# Mutating a nanobody against a fungal RRM domain

The starting design was a nanobody (VHH) modelled against the strands and adjoining loops of an RRM domain-containing protein from Agaricomycotina.

Target sequence: MSFTQPNATLYVHNLNDKVKKEELRTQLYALFTTYGRVVDIVAMKGPRMRGQAFLVFADLAGATAALRACEGIVFYDKPMVRRRLMEFR

Starting nanobody: QVQLQESGGGLVQAGGSLRLSCAASGHNFIIFSVGWFRQAPGKEREFVGAINLIVGKTSYADSVKDRFTISRDNAKNTVYLEMNNLKPEDTAVYYCAAEVVDPDDESDDVQIVYWGQGTQVTVSS

Computed backbone of the complex, before any changes:
């Protein structure tokens, strides 16, 4: 039995950290809203959090579509890595 | 790598309150979710509640809803379980668990969960 289930949030990393966070949020929104409704984009603070963001989708279908469609996509000259997060249940 | 330590357990009378702590220490992982689970003797471990540290959303099992509250203190890397109006059936070993991501890991599907050692809660009638 699993204590977790899929969540509608994607963890994205290997982003270009020379791009200002405001511009990064805007362009991530523009890219990912084509796959589903994006509720929020969260970039956490701290030196270990550079080049990373959490993409919060309204539902699992959008997050899944984005996960599948964006494999290996180059974003600001860097290949984007992304992963769907889980949640405890 | 990540070490979780529960504390705050003990003996309490029915109707009483306790606050458990789950303190995280160690390493380079990013903790994005913390869950609380409990296990009574002879029973399977069951979900109590969880907090999503990215958006701040909490969830609870029906049996504890409105009696238990999960909160966090990011400065201390600690998540709390506030238990009110305790009942004898809440008696169990309580565990916290953390889901993490490793920012250096390039794998798309690695799930990493760490568990604490557990703290005993005993509710007497």
């Amino acid at each position: 039995m699993s204590f977790t289930q899929p969540n509608a949030t994607l963890y994205v990393h290997n982003l270009n950290d020379k791009v200002k966070k405001e511009e990064l949020r805007t362009q991530l929104y523009a890219l990912f809203t084509t796959y589903g409704r994006v509720v929020d984009i969260v970039a956490m603070k701290g030196p270990r959090m550079r080049g990373q963001a959490f993409l919060v989708f309204a539902d699992l279908a959008g997050a899944t579509a984005a996960l599948r469609a964006c494999e290996g996509i180059v974003f600001y000259d860097k290949p984007m890595v992304r992963r769907r997060l889980m949640e405890f249940r | 790598q990540v070490q979780l330590q529960e504390s705050g357990g003990g003996l309490v009378q029915a109707g009483g309150s306790l606050r458990l702590s789950c303190a995280a220490s160690g390493h380079n992982f990013i903790i994005f979710s913390v869950g609380w689970f409990r296990q009574a003797p002879g029973k399977e471990r069951e979900f109590v509640g969880a907090i999503n540290l990215i958006v701040g959303k909490t969830s609870y099992a029906d049996s504890v809803k409105d009696r238990f509250t999960i909160s966090r203190d990011n400065a201390k890397n600690t998540v709390y379980l506030e238990m009110n109006n305790l009942k004898p059936e809440d008696t169990a070993v309580y565990y916290c668990a953390a889901e993490v991501v490793d920012p250096d890991d390039e794998s798309d599907d690695v799930q990493i969960v760490y568990w604490g050692q557990g703290t005993q809660v005993t509710v007497s009638s």

Nothing here was measured; every structure and outcome is a prediction. Residues are numbered sequentially along each chain, not by an antibody scheme.

The binder's Ser33, Phe37, Phe47, Ala50, Ala97, Glu99 and Val113 surrounded target Phe88, while its framework residues Phe37, Arg45 and Trp115 met target Phe3. CDR1 reached target Arg48, Met49 and Leu85, and CDR2 covered target Val42, Met44, Phe54 and Val56. CDR3 also touched target Thr4, Tyr11, His13, Arg82, Arg83, Met86 and Glu87.

Each variant was compared with the best design so far, the incumbent. Mutations always refer to the binder.

## 1. S107G and Q111E

Introducing S107G and Q111E raised predicted binding. Like the glutamine before it, Glu111 hydrogen-bonded to target Thr4 and lay against Met86, but it also packed against the threonine. Gly107 gave up a marginal contact with target Arg83, and binder Asp108 lost its salt bridge to target Arg82. The closer fit at Thr4 may have outweighed these losses. Both CDR3 mutations were carried forward.

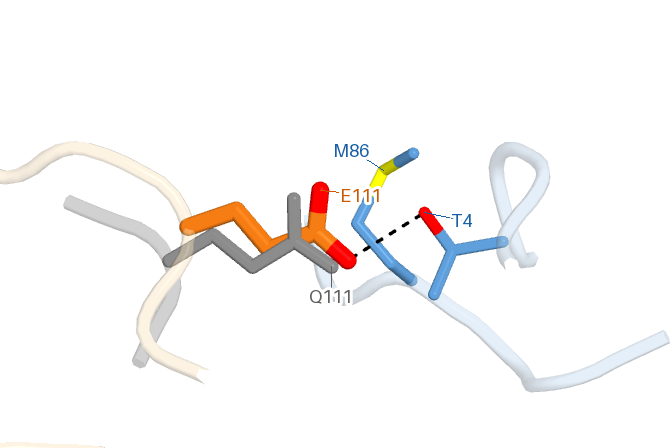
Q111E beside target Thr4 and Met86, with the old side chain gray, the new one orange and target residues blue. The close-ups each come from a single predicted structure, whose polar contacts are dashed; some don't hold up in repeat predictions, and the text doesn't count them.

## 2. A50R and V110Q

In this binder, A50R with V110Q sharply reduced predicted binding, and no reliable pose emerged. Ala50 in CDR2 had sat against target Phe88, where a long, charged arginine plausibly lacked room. Val110 had hydrogen-bonded to target Arg83 through its backbone. The incumbent stayed.

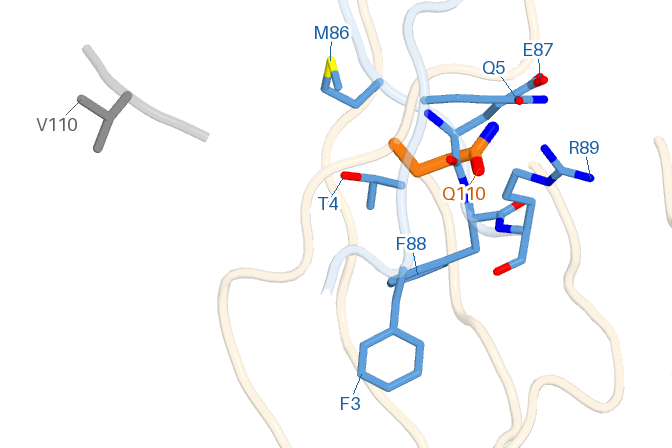
V110Q laid onto the earlier design's pose, with target Phe3, Thr4, Met86 and Phe88 among the residues drawn.

## 3. S33T and G35N

For S33T with G35N, the forecast was much worse binding, and the pair was dropped. In the incumbent, both small CDR1 residues only grazed target Phe88. The variant could not be placed with confidence, so crowding near that ring is only a possible explanation.

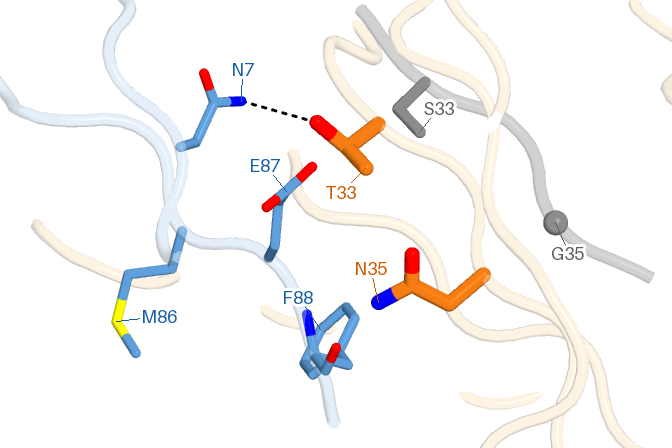
S33T and G35N with target Asn7, Met86, Glu87 and Phe88.

## 4. G35W and I54T

Relative to the incumbent, G35W and I54T greatly weakened the modelled association, leaving no dependable pose. Tryptophan added considerable bulk at the edge of target Phe88. Threonine put a hydroxyl where Ile54 had covered the nonpolar target residues Val42 and Phe54. Either could have been responsible, and neither was kept.

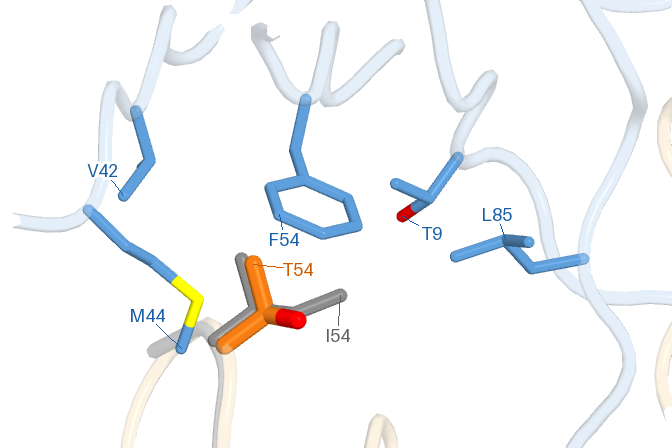
I54T overlaid on the earlier pose, with target Val42, Met44 and Phe54.

## 5. F32L and P103A

The predicted effect of F32L and P103A was to weaken binding severely. Leu32 retained phenylalanine's contact with target Leu85 and added Phe54, but Ala103 lost the backbone hydrogen bond that proline had made to target His13. Binder Asn28 also let go of target Arg48, and smaller contacts shifted around binder Glu99 and Glu111. Removing a rigid proline may have loosened CDR3. The variant was discarded.

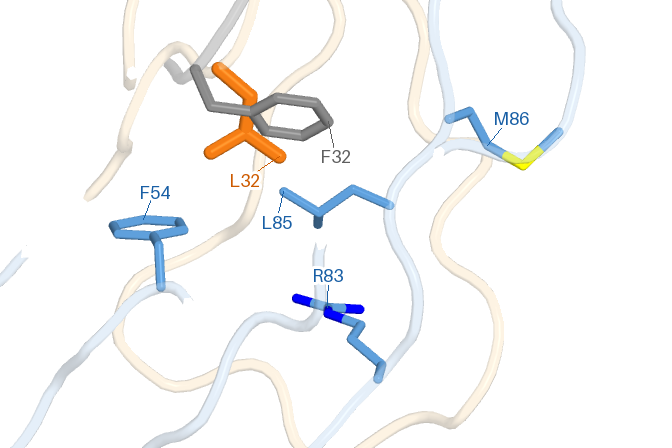
F32L with target Phe54, Arg83, Leu85 and Met86.

## 6. V101M and E111N

Introducing V101M and E111N lowered predicted binding steeply, so the incumbent stood. Met101 touched target Tyr11 and Arg83, as valine had. Asn111 still met target Met86 but lost both the hydrogen bond and the packing with Thr4, probably because it is shorter than glutamate. The backbone hydrogen bond to target Arg83 moved from binder Val110 to Asp105.

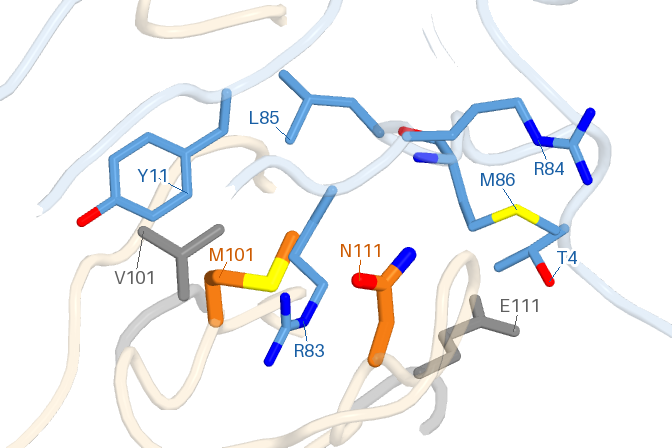
V101M and E111N with target Thr4, Tyr11, Arg83 and Met86.

## 7. S33I and V101I

S33I with V101I greatly reduced expected binding and was set aside. Ile33 pressed against target Glu87 and Phe88, where serine had merely brushed the ring. Ile101 stayed on target Tyr11 but exchanged Arg83 for Leu85. These contacts do not explain the size of the loss.

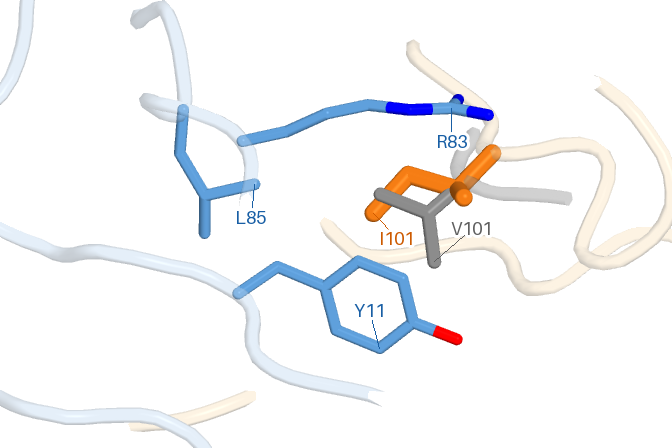
V101I with target Tyr11, Arg83 and Leu85.

## 8. F32Y and V110T

The verdict on F32Y with V110T was likely better binding. Tyr32 preserved the packing against target Leu85 and added a hydrogen bond to the backbone of Met86, a plausible benefit of giving the ring a hydroxyl. Thr110 lost valine's backbone bond to target Arg83, while binder Glu99 gained a bond to the backbone of target Glu87. This variant became the incumbent.

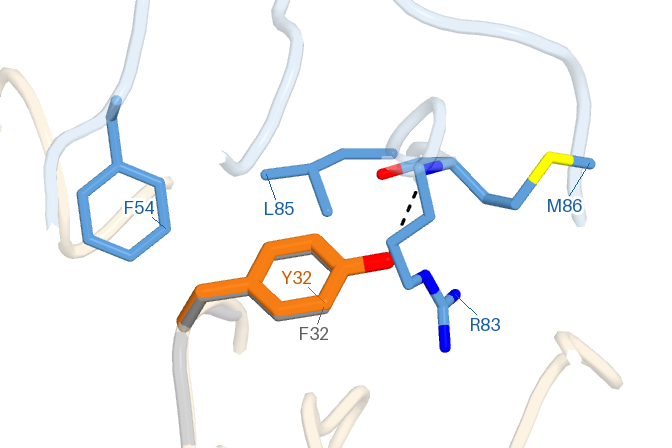
F32Y with target Phe54, Arg83, Leu85 and Met86.

## 9. V34W and D105Y

Relative to the incumbent, V34W and D105Y left the modelled association about the same and were not adopted. Trp34, like valine, hardly reached target Phe88. Tyr105 replaced a backbone hydrogen bond to target His13 with glancing contacts at His13 and Arg83. Binder Glu99 lost its bonds to the backbone of target Glu87 and Phe88, suggesting that these were dispensable.

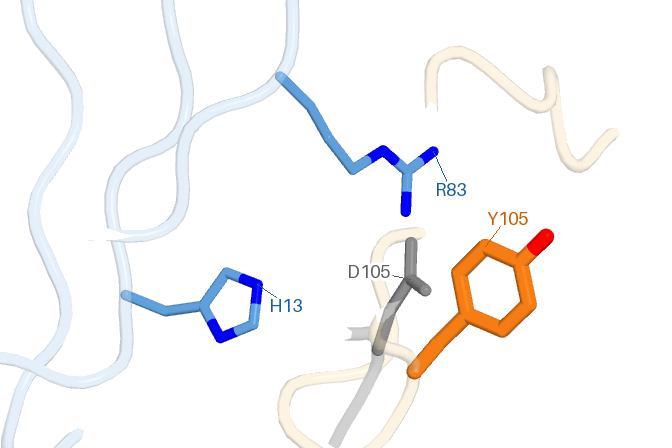
D105Y with target His13 and Arg83.

## 10. E99L and E106D

The computed effect of E99L and E106D was to strengthen binding. Leu99 gave up glutamate's hydrogen bonds to the target backbone, kept its packing against target Met86, Glu87 and Phe88, and added Thr4. A nonpolar side chain probably suited this spot better than an acid beside target Glu87. Asp106 lost a faint contact with target Val81, and binder Asp104 gained a salt bridge to target Arg48. Both mutations were carried forward.

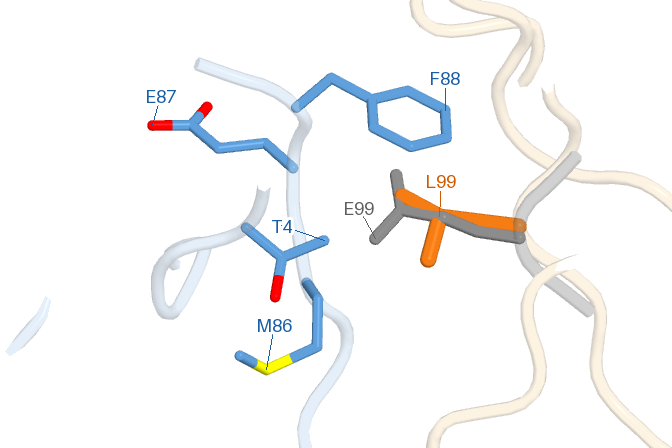
E99L with target Thr4, Met86, Glu87 and Phe88.

## 11. L99R and G107S

Introducing L99R and G107S lowered predicted binding markedly. Arg99 kept leucine's packing partners and added hydrogen bonds to target Thr4 and the backbone of Phe3 and Glu87. Those may not have repaid the cost of burying a charge. Ser107, like glycine, only skimmed target Arg83, and the salt bridge from binder Asp104 to target Arg48 disappeared. The incumbent remained.

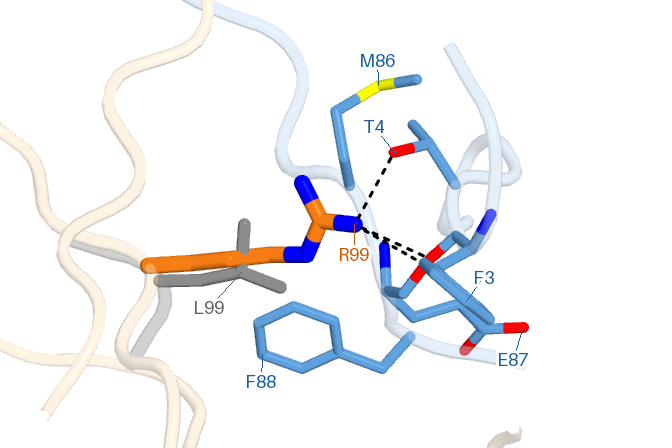
L99R with target Phe3, Thr4, Met86, Glu87 and Phe88.

## 12. A50E and L53F

In this binder, A50E with L53F cut predicted binding drastically, giving no trustworthy pose. Leu53 had been peripheral, just reaching target Met44. Glu50, like the earlier arginine, put size and charge where alanine had met target Phe88, hinting that neither charge fits there. The pair was dropped.

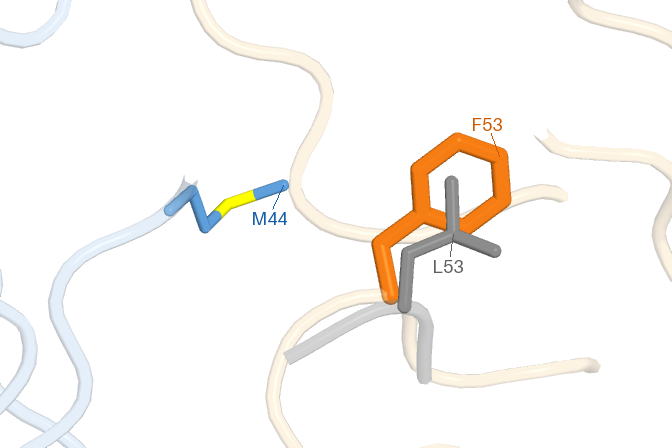
L53F superimposed on the earlier pose, with target Met44.

## 13. A98F and L99I

For A98F with L99I, the outlook was far worse binding, with the pose uncertain. Ala98 had lightly touched target Phe88, and Leu99 had spanned target Thr4, Met86, Glu87 and Phe88. A bulky ring, or isoleucine's branch close to the backbone, may have distorted the base of CDR3. Neither mutation was retained.

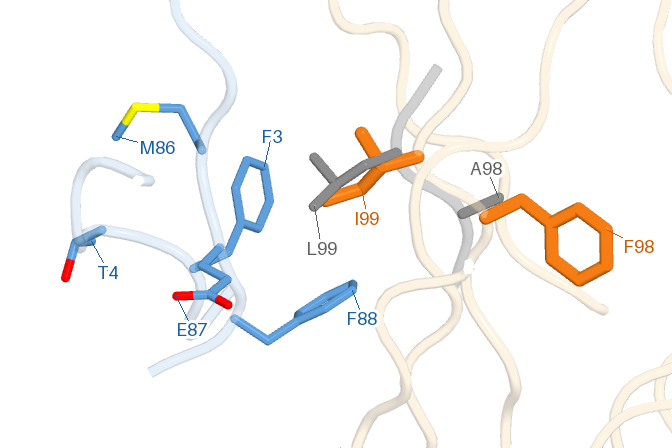
L99I and A98F with target Phe3, Thr4, Met86, Glu87 and Phe88.

## 14. V55W and V113F

Relative to the incumbent, V55W and V113F severely weakened the predicted association and were rejected. Val55 had grazed target Val56, while Val113 had helped enclose target Phe88. The aromatic replacements may have been too large, though no convincing pose was available to show it.

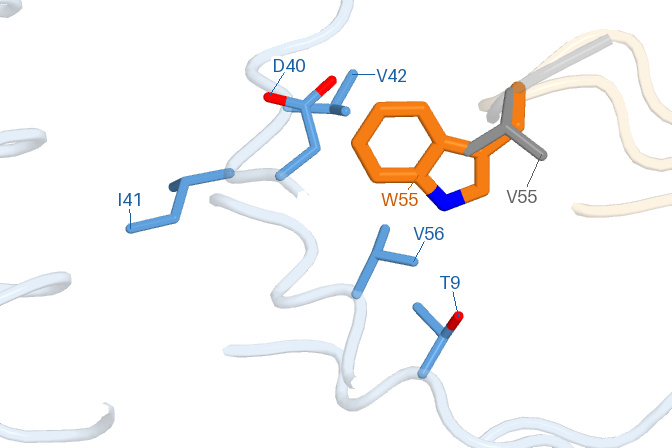
V55W placed on the earlier pose, with target Thr9, Val42 and Val56.

## 15. Y32A and D106T

The expected effect of Y32A and D106T was to weaken binding. Ala32 still touched target Leu85 but lost tyrosine's hydrogen bond to the Met86 backbone, the likeliest cost. Neither aspartate nor threonine at binder position 106 held a lasting contact. Binder Ser33 settled against target Phe88, but the incumbent prevailed.

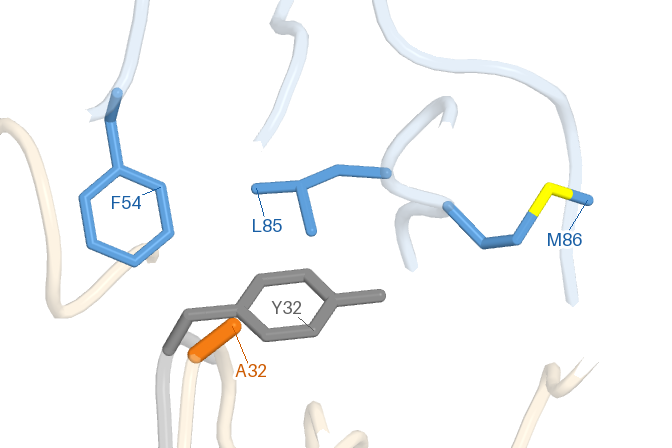
Y32A with target Phe54, Leu85 and Met86.

## 16. G35S and L99Y

Introducing G35S and L99Y lowered predicted binding heavily, and both were discarded. Ser35 stayed at the fringe of target Phe88, like glycine. Tyr99 kept target Thr4 and Glu87 but lost Met86 and Phe88. The binder's Arg45, Phe47 and Ala50 also parted from target Phe3, Arg89 and Phe88 respectively, as though added bulk had wedged the interface open.

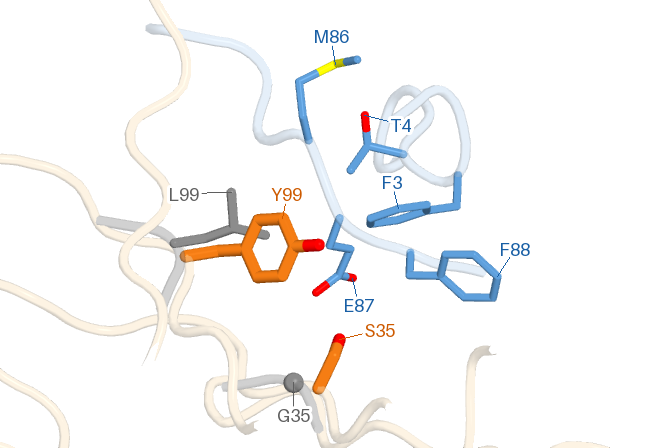
L99Y and G35S with target Phe3, Thr4, Met86, Glu87 and Phe88.

## 17. G107S and T110P

In this binder, G107S with T110P did not appreciably alter predicted binding, so the incumbent stayed. Ser107 gained a backbone hydrogen bond to target Arg83, which Pro110, like threonine, only brushed. Serine's apparent tolerance here points to L99R as the likelier problem in variant 11.

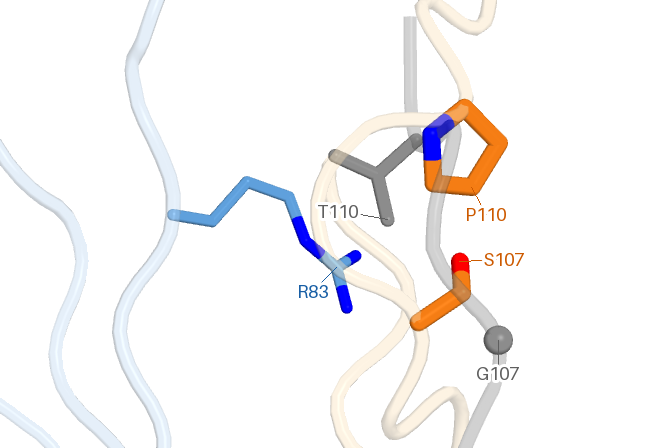
G107S and T110P with target Arg83.

## The best design

Variant 10 was best overall, carrying F32Y, E99L, E106D, S107G, V110T and Q111E. It had a confidently modelled interface and was predicted to bind far better than the starting design.

Final sequence: QVQLQESGGGLVQAGGSLRLSCAASGHNFIIYSVGWFRQAPGKEREFVGAINLIVGKTSYADSVKDRFTISRDNAKNTVYLEMNNLKPEDTAVYYCAALVVDPDDDGDDTEIVYWGQGTQVTVSS

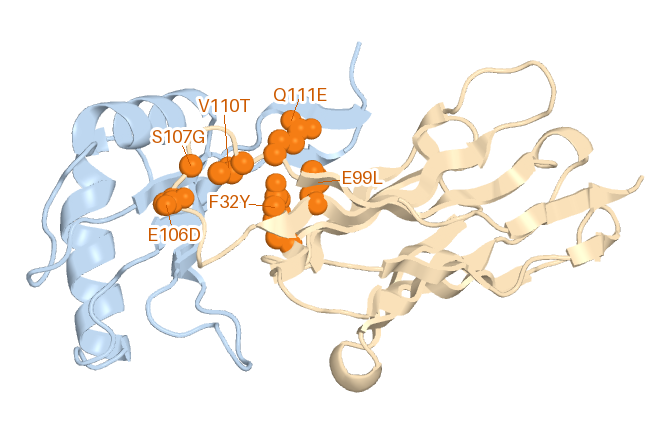
The whole final complex, with the target pale blue, the binder pale orange and side chains that differ from the start as orange spheres.

## What this target wants

The predictions favored a snug, nonpolar enclosure for target Phe88, built from binder Phe37, Phe47, Ala50, Ala97, Leu99 and Val113, with the framework also covering target Phe3. Because mutations came in pairs, individual preferences remain inferences. On the binder, they pointed to leucine at 99, tyrosine at 32 to meet target Leu85 and the Met86 backbone, and glutamate at 111 to reach target Thr4.

The best design also kept compact hydrophobic residues, Ile54 and Val101, against the target's strands. Its Pro103 backbone bonded to target His13, and its Asp104 and Asp105 paired with target Arg48 and Arg83. Binder positions 34, 105, 107 and 110 tolerated some change.

The predictions disfavored charge at binder positions 50 and 99, and added bulk at 33, 35, 50, 98, 99 and 113 around target Phe88. Extra hydrogen bonds alone did not ensure better predicted binding; a close fit around that ring appeared to matter more.